# A minibinder against a fungal cupin domain

The binder covers a surface made mostly of loops, one of them rich in aspartate, together with the exposed side chains of a few neighboring strands. The target is a cupin type-1 domain-containing protein from saccharomyceta, and the 88-residue binder meets it with two helices.

Target sequence: MASKQPTKQSVPLSIGKIDSYWSPKIIASLNDAYEIKISKFSGEFIWHSHPDTDELFYIIKGKVLIRLNEPGQNSGLEDVYLDEGDIFVVPKGVMHCPAVVDNDDGTGEAVVMLMEPTGVVNTGNRGFVQGRTNEVGDLRLT

Starting binder: GRRRRRRRRLKKMIESLKDNADYIFGKEDYSEEDKKKSAEKHLKQVFSLYGFGELEDFEEIKKELEKEFKDEKLKKIIIEVAEEILSQ

In silico complex, binder last:
């Protein structure tokens, strides 16, 4: 049997298929172990961690604040601003809260590529949070 | 307009506060003073993020909190801290 043709995924077209915030969508998989996802951000997410997995952020569009300086704890960590083209890894176990840095009109959004192991759910250690926890969709199947 | 965009930012900030309240205020060992400290740190960060910083902002924020945030004890703490921050 002939080998199945590998196919590309267009990041711009994939972005166009995303219709909600904080709802990561898979666009690629490596070694059946890691997923590359795209998500749209708006406003502020929730404070959470992923106990067993690192999470890579790559900023495609917009400006993101990764809050690390926890309100109720002294983590010793400072918040980090990410501009377009920046890569940042939140290490496993680190509490963080991603946010969009709003621009002039208060409707700012960011588009972020994520890389993390298969099976990670966006709300992490917080479990199910209504309005925030989303099943990970797969844009490769559409 | 400008008023709609500002209302949108205000609603985003309040919704974020509601969704994170259990993290900010919910720890069993928190004294009222600990809750105020946590609220102050959170509100300073999000006021900057959403573009609120003037004393004139306080009444609009208070009005939205009274409407949307239902835990009366925590709401009182949040309002008190917000006024302190914006009065500086």
């Amino acid at each position: 049997m002939a080998s199945k043709q590998p196919t590309k995924q267009s990041v711009p077209l994939s972005i166009g298929k995303i219709d909600s915030y904080w709802s990561p969508k898979i666009i690629a998989s490596l070694n059946d172990a890691y997923e590359i996802k795209i998500s749209k951000f708006s406003g502020e997410f929730i404070w959470h961690s992923h106990p067993d997995t690192d999470e890579l952020f790559y900023i495609i569009k917009g400006k993101v604040l990764i809050r690390l300086n926890e309100p109720g704890q002294n983590s010793g960590l400072e918040d980090v601003y990410l501009d377009e083209g920046d890569i940042f890894v939140v290490p496993k176990g680190v509490m963080h809260c991603p946010a969009v840095v709003d621009n002039d009109d208060g409707t700012g959004e960011a588009v972020v590529m994520l890389m993390e192991p298969t099976g990670v759910v966006n709300t992490g250690n917080r479990g199910f949070v209504q309005g925030r926890t989303n099943e990970v969709g797969d844009l490769r199947l559409t | 307009g400008r008023r709609r965009r500002r209302r949108r930012r205000l609603k985003k900030m309040i919704e974020s506060l509601k969704d994170n309240a259990d993290y900010i205020f919910g720890k069993e060992d928190y004294s009222e003073e600990d809750k105020k400290k946590s609220a102050e740190k959170h509100l300073k960060q999000v006021f900057s993020l959403y573009g609120f910083g003037e004393l004139e902002d306080f009444e609009e924020i208070k009005k939205e909190l009274e409407k949307e945030f239902k835990d009366e004890k925590l709401k009182k703490i949040i309002i008190e801290v917000a006024e302190e921050i914006l009065s500086q």

All structures and effects on binding described here come from computation, not experiment. Each variant is compared with the parent sequence, meaning the best design up to that point. Mutations are always in the binder.

## The middle of the interface

The first variant pairs K41->N with H42->R, and it is expected to be a much weaker binder. In the parent sequence, helix 2 lies against a target loop: K41 hydrogen-bonds to N69 and the E70 backbone, while H42 rests on P71. Asparagine may be too short to replace lysine, but the variant has no reliable modelled position, and the two effects cannot be separated.

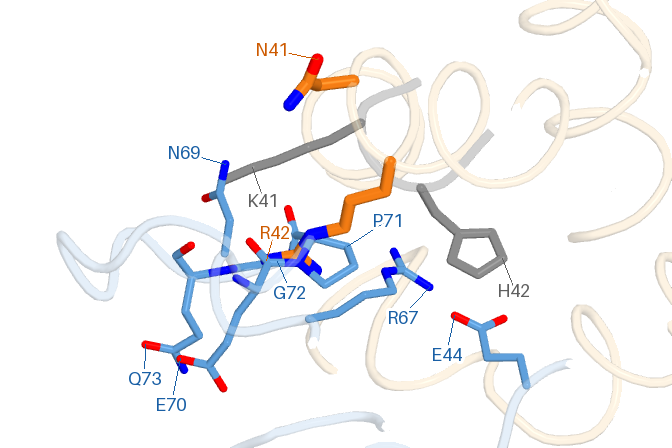
K41->N and H42->R overlaid on the parent's pose near target N69, E70 and P71, with old side chains gray, new ones orange and target residues blue. Here and below, any dashes link polar atoms that lie close in one sampled model; the discussion ignores those that don't recur across predictions.

Combining D19->E with K41->T is predicted to weaken binding sharply. D19, in helix 1, normally forms a salt bridge with target R132. Glutamate keeps that charge, whereas threonine gives up lysine's charge and reach. That makes position 41 the likelier cause, though no dependable complex emerges to confirm it.

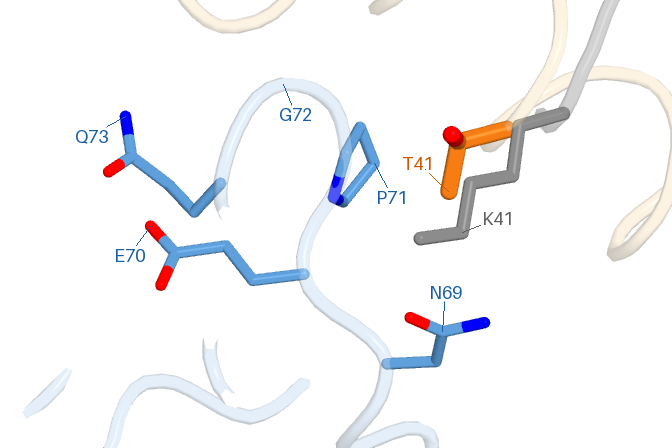
K41->T beside the target loop from N69 to Q73.

With R9->A and N20->V in helix 1, the design is expected to be a far weaker binder, and its placement becomes uncertain. The parent's R9 only grazes the target, but N20 hydrogen-bonds to the backbone of target F45 and W47. Valine's side chain cannot make such bonds, a plausible reason for the loss.

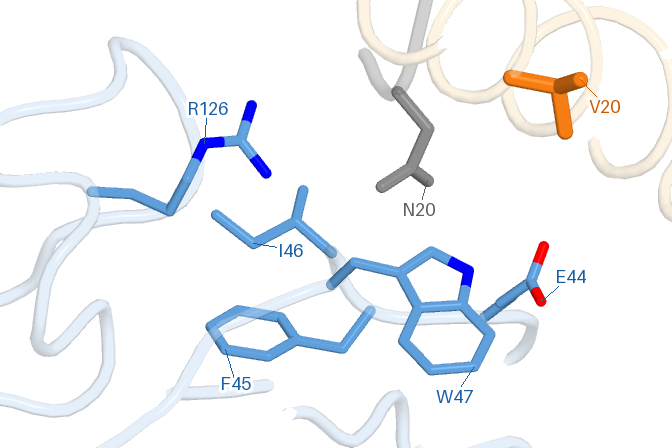
N20->V overlaid on the parent's pose near target F45, I46 and W47.

K41->R together with L49->F is predicted to weaken binding greatly. Arginine preserves the charge facing the target's N69 loop, and phenylalanine keeps a hydrophobic group where L49 touches target V101. Both are bulkier and may fit poorly, but without a trustworthy pose this remains a guess.

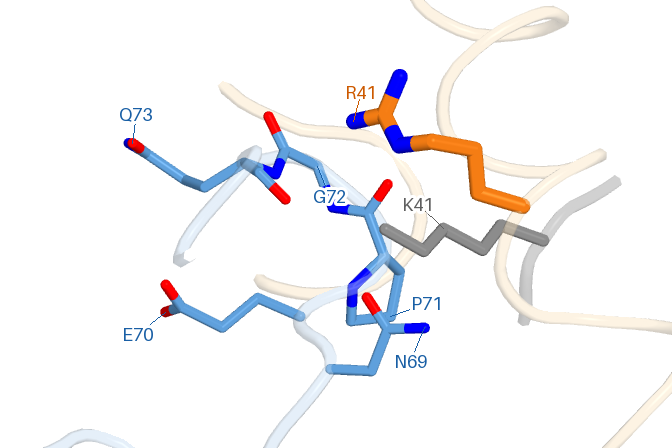
K41->R overlaid on the parent's pose beside target N69 through Q73.

## Helix 1 and the acidic loop

The variant carrying R5->A and R9->K is expected to be a much stronger binder. Alanine still touches target D105, as arginine did. K9 now hydrogen-bonds to the target's N103 backbone and sits against G106, while neighboring R8 gains a bond to the D105 backbone. Binder K12 and Y50 lose hydrogen bonds elsewhere. Trimming this arginine-rich stretch may let it settle against the loop, though neither mutation can be credited alone. Both enter the parent sequence.

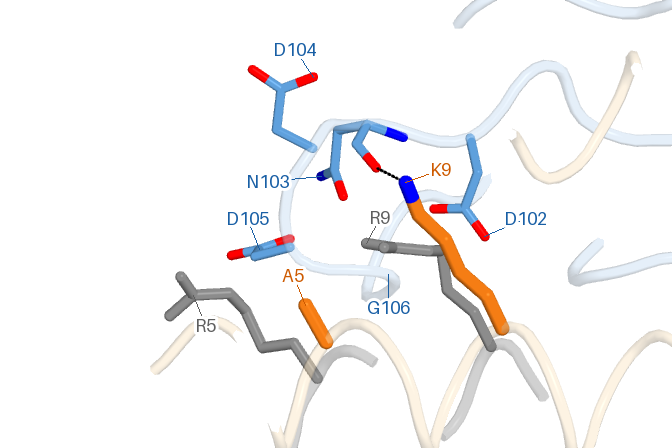
R5->A and R9->K beside the target loop from D102 to G106.

A5->L alone is predicted to weaken binding substantially. Leucine still contacts target D105, but binder L49 and Y50, over on helix 2, lose their packing against target E44. A larger side chain here may shift how the whole binder sits, although the local contacts do not explain so large a drop.

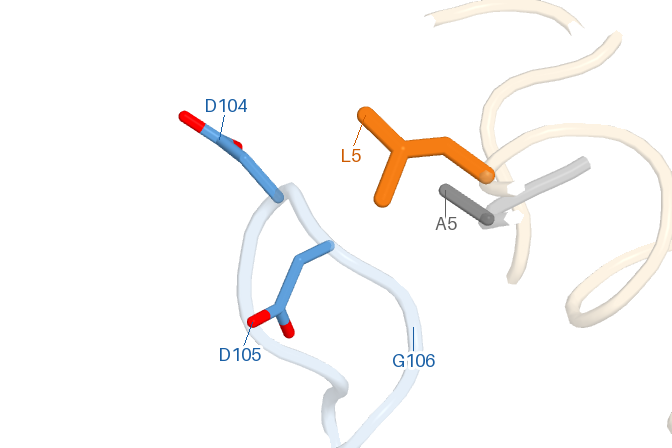
A5->L next to target D104, D105 and G106.

## Helix 2 and the strands

Q45->I with V46->D is predicted to strengthen binding. Binder position 45 gives up hydrogen bonds to target R67 and the N69 backbone but keeps its packing on R67. Position 46, previously almost out of contact, now forms a salt bridge with that arginine. A hydrophobic neighbor and an opposite charge suit arginine's long stem and charged tip, which may outweigh having D46 near the like-charged target E44. The pair is carried forward.

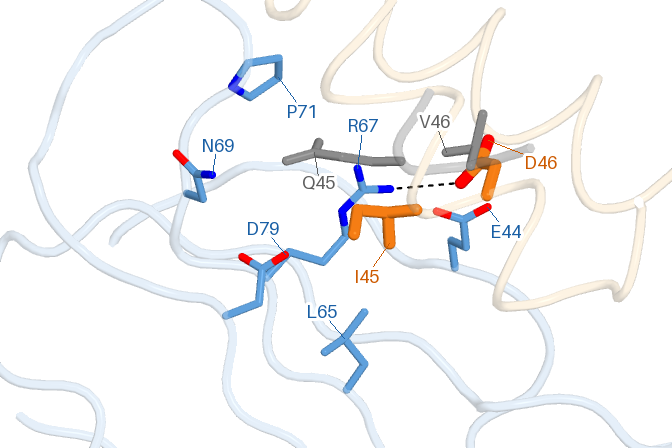
Q45->I and V46->D near target R67, E44 and N69.

A much weaker binder is expected from R8->A plus L49->Y, for which no convincing complex is modelled. Alanine cannot reproduce R8's hydrogen bond to the target's D105 backbone. L49 by now nestles against target E44, L65 and V101, where an aromatic ring may be too large. Either change could be responsible.

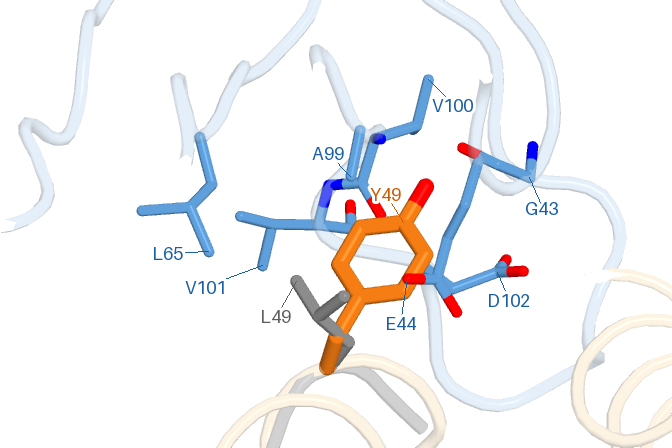
L49->Y overlaid on the parent's pose among target E44, L65, A99 and V101.

Pairing K12->R with L49->H is also predicted to weaken binding severely, leaving the pose unresolved. The parent's K12, on helix 1, forms a salt bridge with target D102 and bonds to the G106 backbone. Arginine retains the charge with a different shape, while histidine brings a polar ring to leucine's largely hydrophobic site. Every ring tried at position 49 has fared badly, but always alongside another mutation.

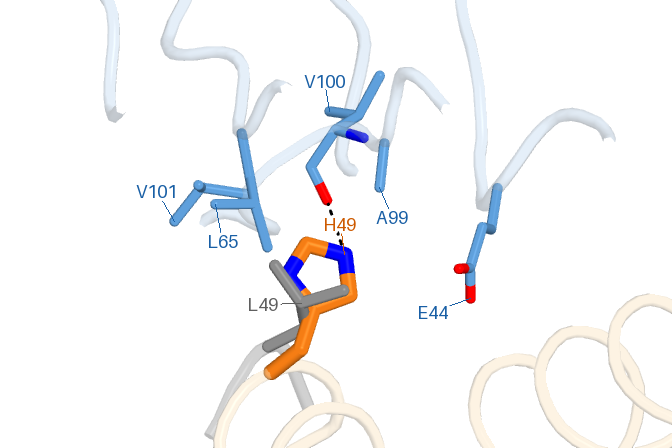
L49->H near target E44, L65 and V101.

## The edges near target P71 and R132

S38->I, in helix 2, is expected to make a stronger binder. Serine's hydrogen bond to the target's G72 backbone disappears, and isoleucine lies against both P71 and G72. Nearby, binder I24 gains contact with target W47, and binder K27 forms a salt bridge with target E70. Covering the proline–glycine turn with a nonpolar group seems worth more than the hydrogen bonds lost around it. I38 joins the parent sequence.

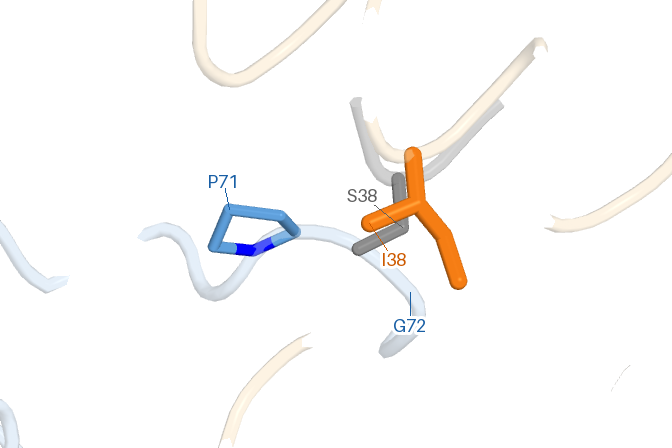
S38->I against target P71 and G72.

D19->A is predicted to leave binding essentially unchanged. The salt bridge from position 19 to target R132 is lost, but binder E15, a turn earlier in helix 1, forms one instead. This substitution of partners probably explains the tolerance. The parent sequence keeps D19.

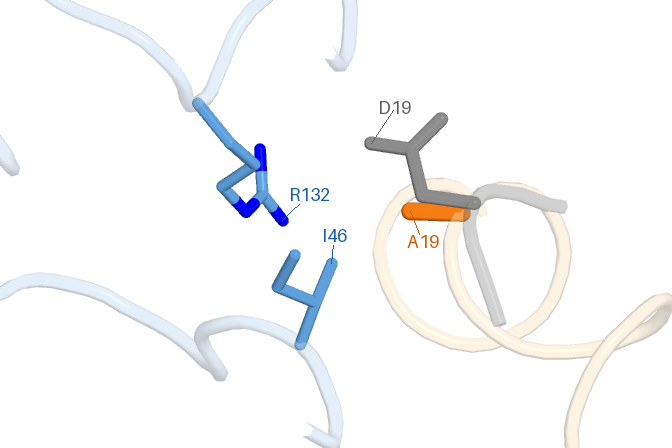
D19->A near target I46 and R132.

## Along helix 1

The variant with N20->D and D46->N is expected to be a far weaker binder, and it finds no reliable placement. Both mutations preserve shape while altering chemistry. Aspartate at 20 lacks the amide hydrogens that can donate to the target's backbone, and asparagine at 46, on helix 2, lacks the charge for a salt bridge with target R67. Both losses could contribute.

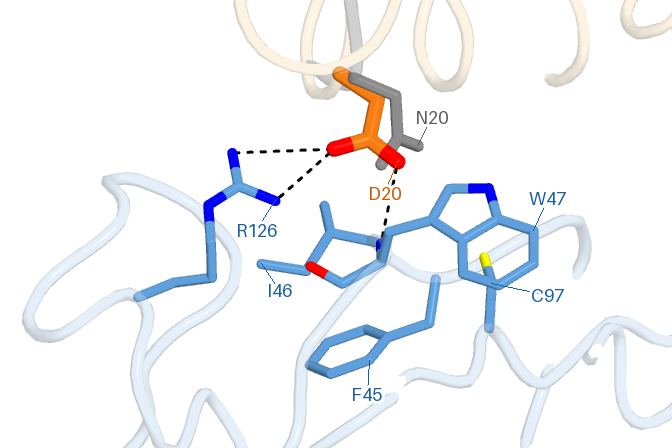
N20->D beside target F45, I46 and W47.

A5->L, this time with I24->V, is predicted to weaken binding. Leucine contacts target G106 instead of D105, and valine keeps isoleucine's contacts with target W47 and P71. Binder K27 loses its salt bridge to target E70, although some hydrogen bonds return elsewhere. The result agrees with leucine's earlier cost, leaving valine's own effect unclear.

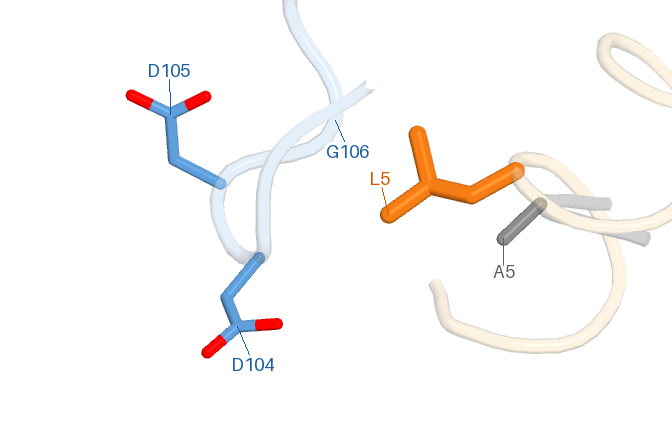
A5->L beside the target's D104 to G106 segment.

For R8->K, predicted binding stays about the same. Lysine remains against target G106 but loses arginine's bond to the D105 backbone and its contact with T107. Those interactions appear dispensable when a long, positive side chain remains. R8 is retained.

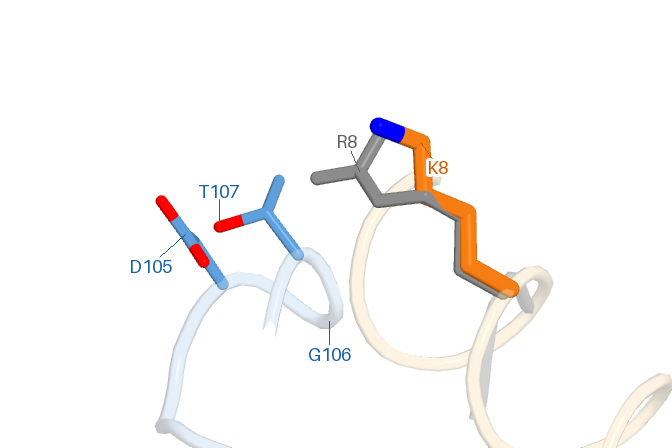
R8->K near target D105, G106 and T107.

S16->Y combined with N20->H is predicted to weaken binding markedly, with no credible pose. The small S16 sits against target E44, where tyrosine could crowd the interface. Histidine can form hydrogen bonds, but its ring may not match the target backbone as asparagine's amide does.

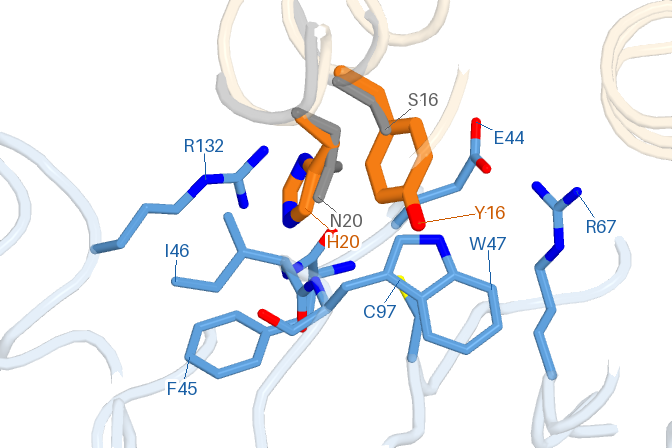
S16->Y and N20->H overlaid on the parent's pose near target E44, F45, I46 and W47.

The I14->L variant is expected to be neither a stronger nor a weaker binder. Neither side chain makes lasting contact with the target, so little change from this conservative swap is unsurprising. The parent sequence is unaltered.

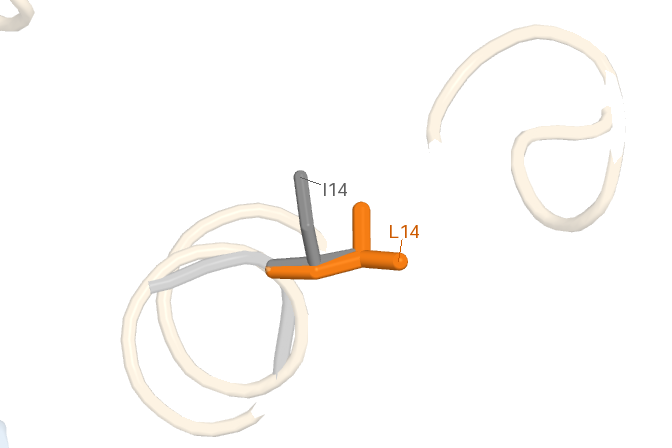
I14->L, with no target residue close enough to be drawn.

K12->N with N20->I is predicted to weaken binding drastically, and the binder's position is again undetermined. Asparagine lacks the charge and length with which K12 engages target D102 and the G106 and G108 backbone. Isoleucine cannot supply N20's side-chain hydrogen bonds. Either could account for the result.

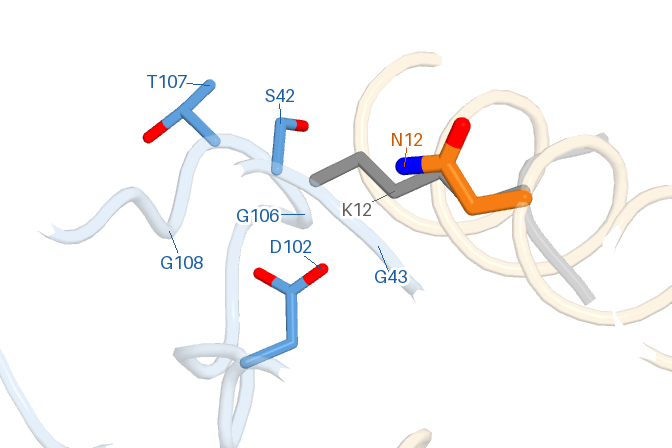
K12->N overlaid on the parent's pose near target G43, D102, G106 and G108.

## What this surface asks of a binder

The best design carries R5->A, R9->K, S38->I, Q45->I and V46->D. It is expected to be a much stronger binder than the start, and its interface is modelled with confidence.

Final binder: GRRRARRRKLKKMIESLKDNADYIFGKEDYSEEDKKKIAEKHLKIDFSLYGFGELEDFEEIKKELEKEFKDEKLKKIIIEVAEEILSQ

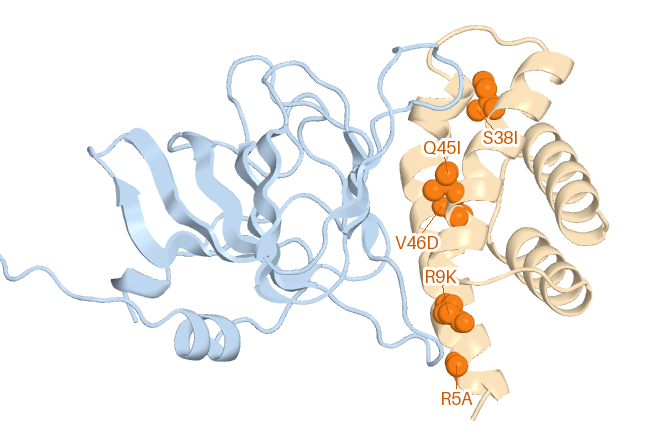
The final complex, with the target pale blue, the binder pale orange and side chains that differ from the start shown as orange spheres.

On helix 1, the predictions favor a small residue at 5, lysines at 9 and 12, and arginine or lysine at 8 along the target's acidic loop. They also favor keeping the small S16, and N20 for its bonds to the target's F45 and W47 backbone. Binder Y23 and I24 cover target W47, though Y23 was never varied. Positions 14 and 19 tolerate the changes tried.

On helix 2, the favored pattern is isoleucine at 38 over target P71, lysine at 41 toward N69 and E70, isoleucine at 45 with aspartate at 46 around R67, and leucine at 49 against L65 and V101.

The predictions argue against leucine at 5, rings at 49, and replacing K12, N20 or K41, even with similar residues. Only the first of these warnings rests on a single mutation; the others come from pairs and are less certain.